# Antibody variants against an ASCH domain-containing protein

The target is an ASCH domain-containing protein from Bacteria candidate phyla.

Target sequence: MIHELKLQPAPFNAITAGTKGIECRLYDEKRQQIQLGDTLIFKRNPELEQTISAEVIGLLRYPTFSALFADFSPQMFGGESVEALEKLIYSFYSKEDEAKFGVLGIRIRLVD

Starting antibody Fv, numbered sequentially along each chain: VH: QVQLVQSGAEVKKPGASVKVSCKASGYSVEDAIINWVRQAPGQGLEWMGWINAAYGLTDYAQKVQGRVTMTADTSTSTAYMDLRSLRSDDTAVYYCARKIGPYSGNGMAVWGQGTTVTVSS VL: DIVMTQTPLSLSVTPGQPASISCKSSQSLLEILDFKFFYWYLQKPGQPPQLLIYEISNRFSGVPDRFSGSGSGTDFTLKISRVEAEDVGIYYCMQRYGSTFTFGQGTKVEIK

All structures and outcomes here come from computation, not from experimental measurement.

## L:L33->F and L:D34->E

Both changes lie in CDR-L1 (H: and L: mark the binder's heavy and light chains; target residues have no prefix). L:L33 rests against R25, I89, F92 and Y93, while L:D34 forms salt bridges with R25 and R31.

Relative to the start, the changes make the antibody a better predicted binder, and it becomes the running best. L:F33 meets the same residues, perhaps filling the space more fully. L:E34 keeps the bridges and adds a hydrogen bond to the K6 backbone. Either could be responsible.

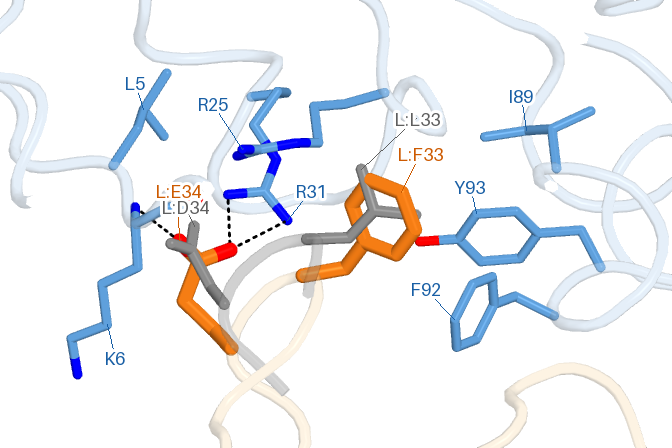
L:L33->F and L:D34->E, with old side chains gray, new ones orange, and target residues including R25, R31 and F92 blue. Only one of the repeated predictions is pictured each time, with dashes for its possible hydrogen bonds; some don't hold up in repeat predictions, and the text doesn't count them.

## L:E34->D

This change shortens the acid that reaches K6, R25 and R31. Carrying it, the binder is essentially unchanged in predicted binding, so the running best keeps L:E34.

Aspartate loses the K6 bond but adds a salt bridge with K30. The tie suggests that L:F33 supplies the earlier gain.

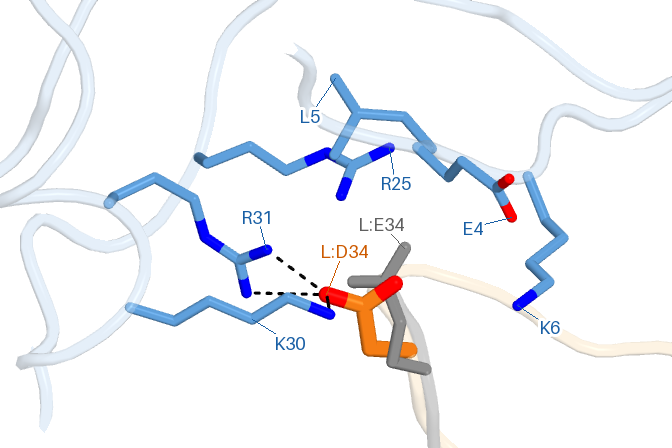
L:E34->D beside K6, R25, K30 and R31.

## H:I33->T, H:R98->K and L:R96->G

H:I33 in CDR-H1 contacts Y93 and S94, and H:R98 in CDR-H3 pairs with E96. L:R96 in CDR-L3 hydrogen-bonds to S91 and lies against F92.

Against the running best, this variant is predicted to lose heavily on binding and is dropped. It cannot be placed reliably on the target. The smaller side chains may all give up useful contacts.

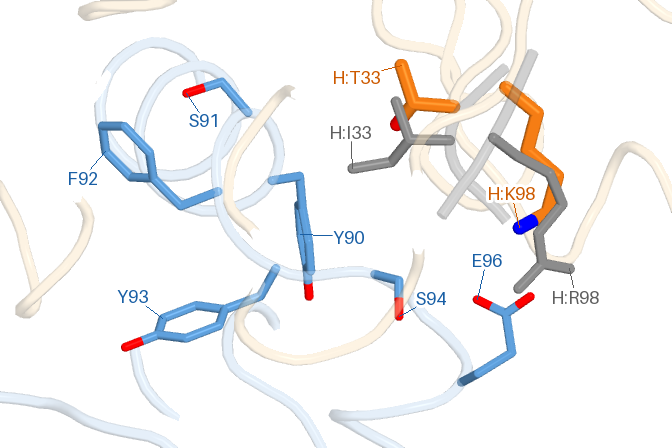
H:I33->T and H:R98->K with Y93, S94 and E96.

## L:E34->P and L:R96->G

L:E34 engages K6, R25 and R31, while L:R96 holds S91 and F92. These changes make the modelled interaction far weaker than that of the running best, which stands.

No dependable complex emerges. Both charged side chains are gone, and proline and glycine may also disturb their loops.

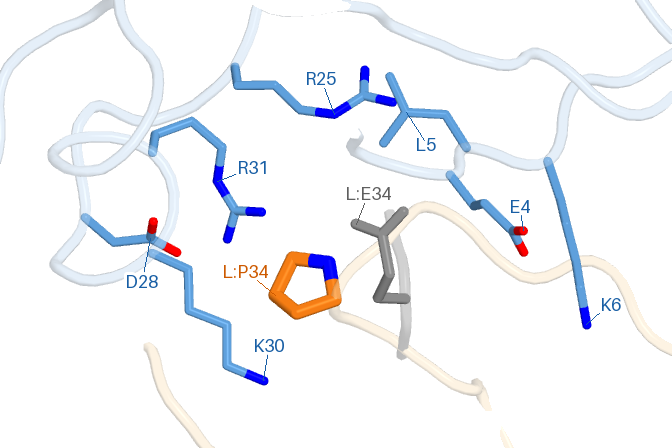
L:E34->P near K6, R25 and R31.

## H:I33->W and H:T58->D

H:I33 sits against Y93 and S94, whereas H:T58 in CDR-H2 only grazes K87. Relative to the running best, the variant is a much poorer predicted binder and is set aside.

Its placement is uncertain. Tryptophan may be too bulky beside the target loop, although the new acid could also contribute.

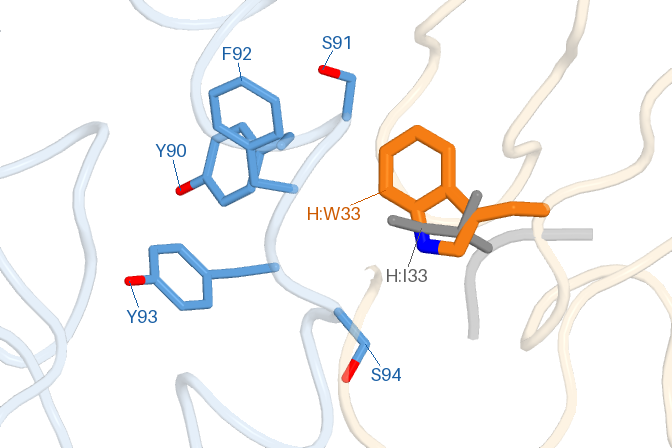
H:I33->W beside the target stretch from Y90 to S94.

## H:N52->V, H:L57->W and H:Y103->K

In CDR-H2, H:N52 hydrogen-bonds to the backbone of Y90 and Y93, and H:L57 contacts E86, K87 and Y90. H:Y103 in CDR-H3 touches F101.

Carrying these changes, the binder is severely impaired in computed binding, and the running best stays. No trustworthy structure shows why. Valine cannot supply asparagine's side-chain hydrogen bonds, but its effect is not isolated.

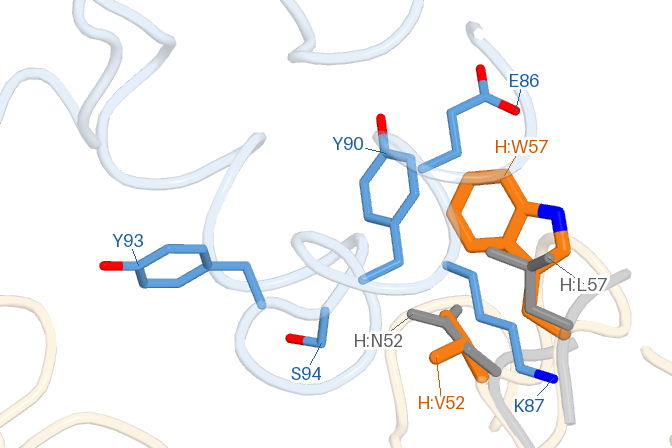
H:L57->W and H:N52->V, laid onto the earlier design's pose, near E86, K87, Y90 and Y93.

## H:Y55->K, L:F37->S and L:G98->L

H:Y55 in CDR-H2 lies against Y90, K95 and E98, hydrogen-bonding to the last. L:F37 in CDR-L1 presses on F92, which L:G98 in CDR-L3 scarcely reaches.

Against the running best, this variant is predicted to win on binding by a wide margin, and all three changes are carried forward. H:K55 retains the Y90 contact and forms a salt bridge with E98. L:S37 and L:L98 touch the target only lightly, while L:F35 now meets F92. The new charge pair is a plausible contributor, but the light-chain rearrangement may matter too.

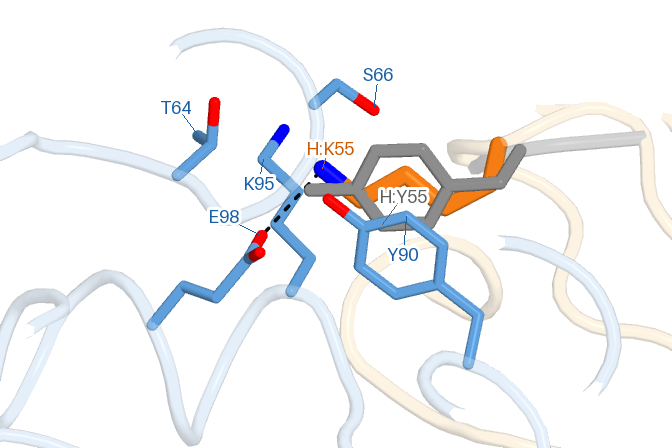
H:Y55->K among Y90, K95 and E98.

## H:E30->N, H:L57->H and L:S37->L

H:E30 in CDR-H1 forms a salt bridge with K95, H:L57 rests on E86 and Y90, and L:S37 skims F92. Relative to the running best, the changes make the predicted interaction much weaker, and none is kept.

H:N30 loses the bridge, and H:H57 exchanges Y90 for K87. These losses may outweigh the closer contact of L:L37 with F92.

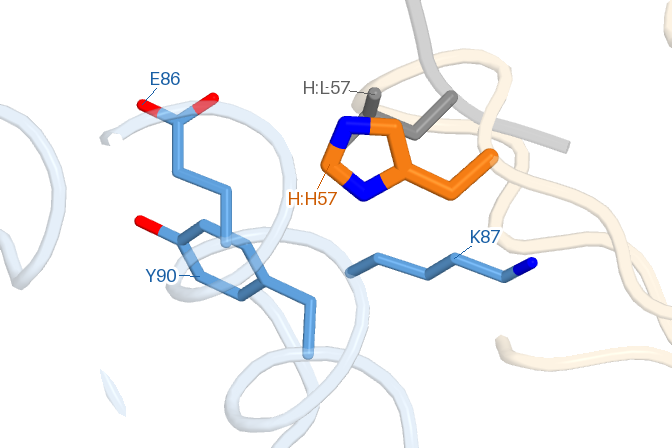
H:L57->H beside E86, K87 and Y90.

## L:F33->V

In the running best, L:F33 nestles against the helical residues L88, I89 and F92. Valine makes the antibody a poorer predicted binder, so phenylalanine stays.

L:V33 touches I89, F92 and Y93 but misses L88, and neighbouring L:E34 loses its L5 contact and K6 backbone bond. A large side chain appears both to fill this hydrophobic patch and to position the loop.

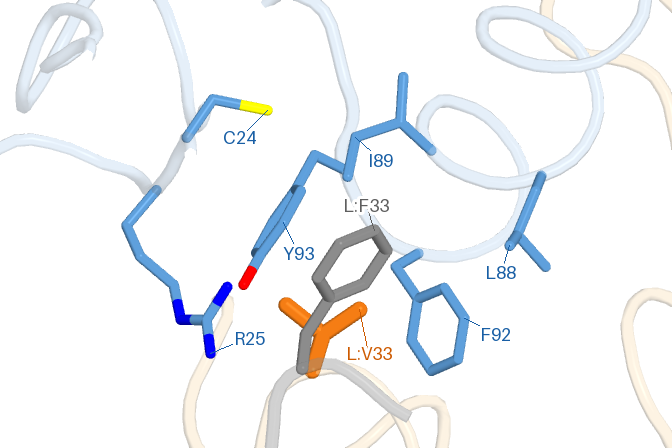
L:F33->V with L88, I89, F92 and Y93.

## H:L57->M and L:F33->G

H:L57 contacts E86 and Y90, and L:F33 covers L88, I89 and F92. Carrying both changes, the binder is greatly impaired in predicted binding relative to the running best and is discarded.

H:M57 keeps leucine's partners and adds K87. L:G33 leaves the hydrophobic patch, and L:E34 again loses L5 and K6. Given the valine result, the missing ring is the likelier cause, though methionine is not tested alone.

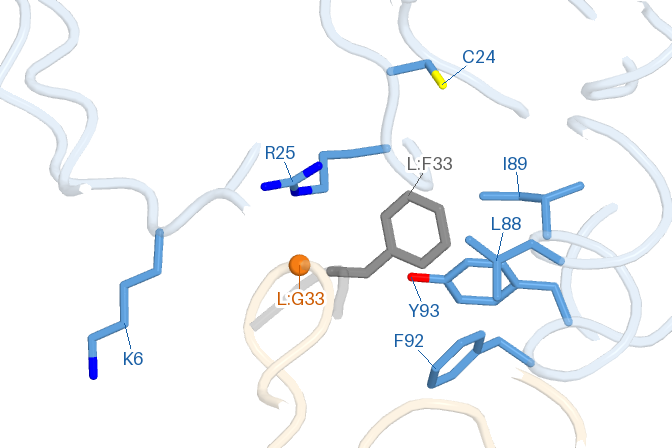
L:F33->G with R25, L88, I89 and F92.

## L:R96->L

L:R96 hydrogen-bonds to the backbone and side chain of S91 while leaning on F92. Against the running best, leucine is expected to lose badly on binding, and arginine is retained.

L:L96 preserves the F92 contact but cannot bond to S91, so hydrophobic contact alone seems insufficient. The same loss could help explain both variants containing L:R96->G.

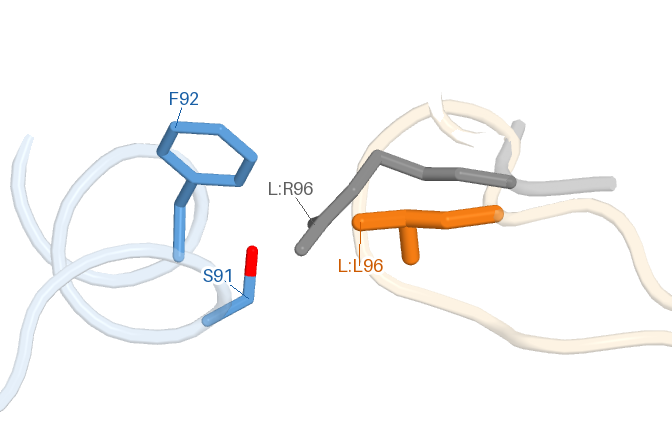
L:R96->L beside S91 and F92.

## H:D31->F, H:S104->K and L:S99->R

H:D31 in CDR-H1 hydrogen-bonds through its backbone to S94 and E96. H:S104 in CDR-H3 brushes F92, and L:S99 in CDR-L3 lightly touches K87, L88 and S91.

These changes make the computed interaction far weaker than that of the running best, which stands. No reliable arrangement is found. Arginine near K87 might be repelled, and any of the larger side chains might crowd the interface.

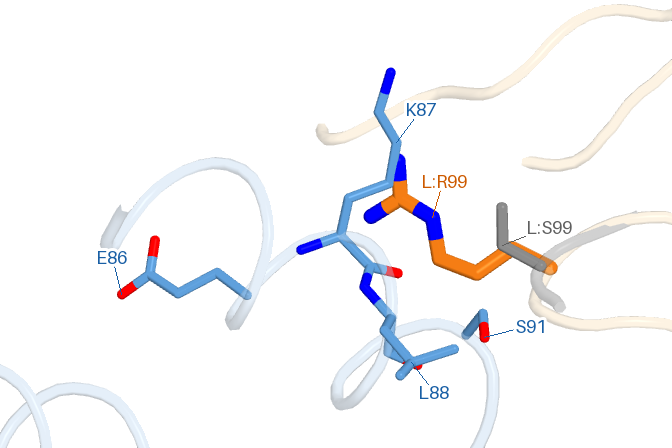
L:S99->R, laid onto the earlier design's pose, near K87, L88 and S91.

## H:K99->Y and L:L98->Q

H:K99 in CDR-H3 forms a salt bridge with D97, while L:L98 sits loosely by L88, S91 and F92. Relative to the running best, the variant is a poorer predicted binder and is not kept.

H:Y99 contacts F92 in place of D97, and H:D31 loses its backbone bonds to S94 and E96. Extra packing apparently fails to replace these polar contacts. L:Q98 remains peripheral, and its share is unknown.

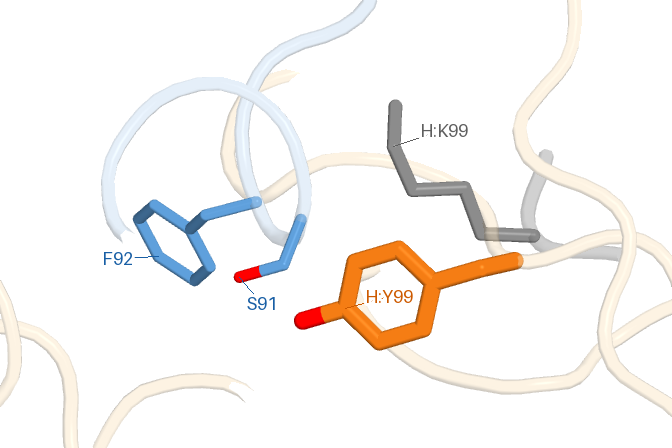
H:K99->Y near S91 and F92, with the old binder laid onto the new pose.

## L:E34->D alongside H:K55, L:S37 and L:L98

L:E34 now touches L5, bonds to the K6 backbone and pairs with K30 and R31. Carrying aspartate, the binder is improved in predicted binding and becomes the running best.

L:D34 keeps L5, K6 and R31 and exchanges K30 for R25. Elsewhere, H:D59 gains a salt bridge with K87, although some CDR-L1 contacts with Q8 disappear. In the earlier tie, the same change costs the K6 bond. Its survival here suggests that the preferred length of this acid depends on the surrounding sequence.

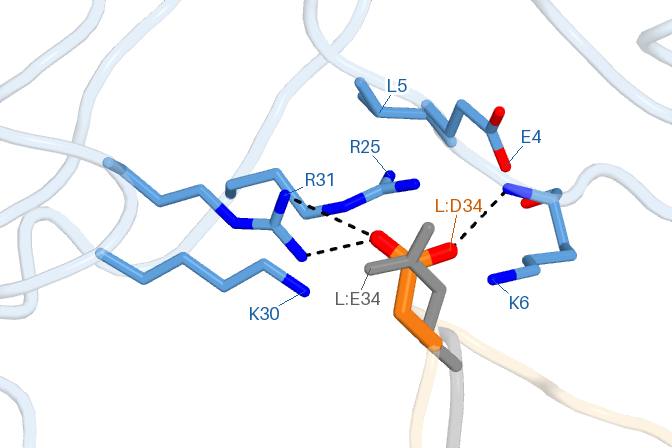
L:E34->D among L5, K6, R25, K30 and R31.

## H:K55->S and H:S104->D

H:K55 lies along Y90 and pairs with E98, while H:S104 has no persistent target contact. Relative to the running best, the changes make the predicted interaction weaker, and neither is adopted.

H:S55 loses the salt bridge and hardly reaches Y90, and L:D34 loses its K6 bond. H:D104 finds no lasting partner. Removing lysine is the more direct explanation, but an indirect effect of the added acid remains possible.

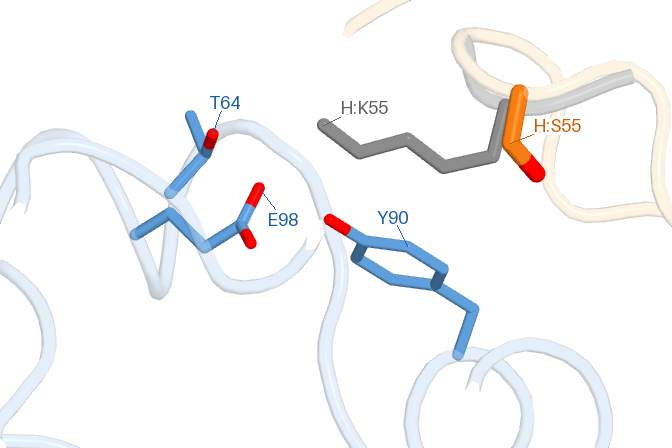
H:K55->S with T64, Y90 and E98.

## The resulting design

The best design overall differs from the start by H:Y55->K, L:L33->F, L:F37->S and L:G98->L. It is predicted to bind far better, with a confidently modelled interface.

Its sequence: VH: QVQLVQSGAEVKKPGASVKVSCKASGYSVEDAIINWVRQAPGQGLEWMGWINAAKGLTDYAQKVQGRVTMTADTSTSTAYMDLRSLRSDDTAVYYCARKIGPYSGNGMAVWGQGTTVTVSS VL: DIVMTQTPLSLSVTPGQPASISCKSSQSLLEIFDFKSFYWYLQKPGQPPQLLIYEISNRFSGVPDRFSGSGSGTDFTLKISRVEAEDVGIYYCMQRYLSTFTFGQGTKVEIK

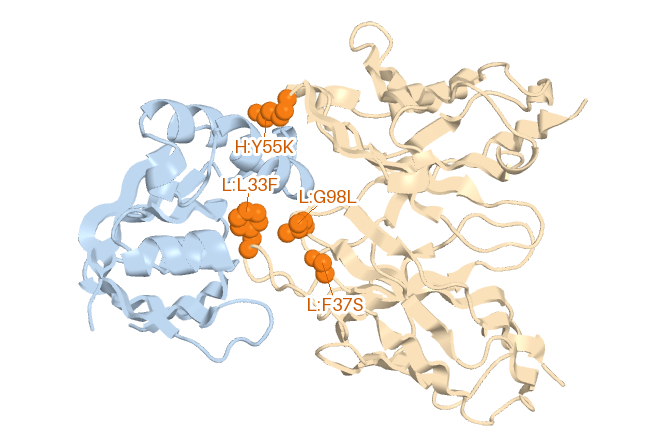
The whole complex, with the target pale blue, the binder pale orange and side chains that differ from the start as orange spheres.

## What this target wants from a binder

The predictions favor a large hydrophobic residue, L:F33, against L88, I89 and F92, and a long hydrogen-bond donor, L:R96, at S91. Single changes support both. They also favor an acid facing R25 and R31, with L:D34 matching or beating glutamate according to context.

Evidence for the heavy chain comes from combined changes and is less certain. It favors complementary charges along the target helix from K95 to E98: H:E30 with K95, H:R98 with E96, H:K99 with D97 and H:K55 with E98. Nearby, H:N52 offers an amide to the target backbone, while H:I33 and H:L57 provide medium-sized hydrophobic contacts.

The predictions argue against shrinking L:F33 or removing the hydrogen bonds of L:R96. More tentatively, they disfavor trading salt bridges for extra packing on F92, or adding bulk at H:D31, H:I33 and L:S99.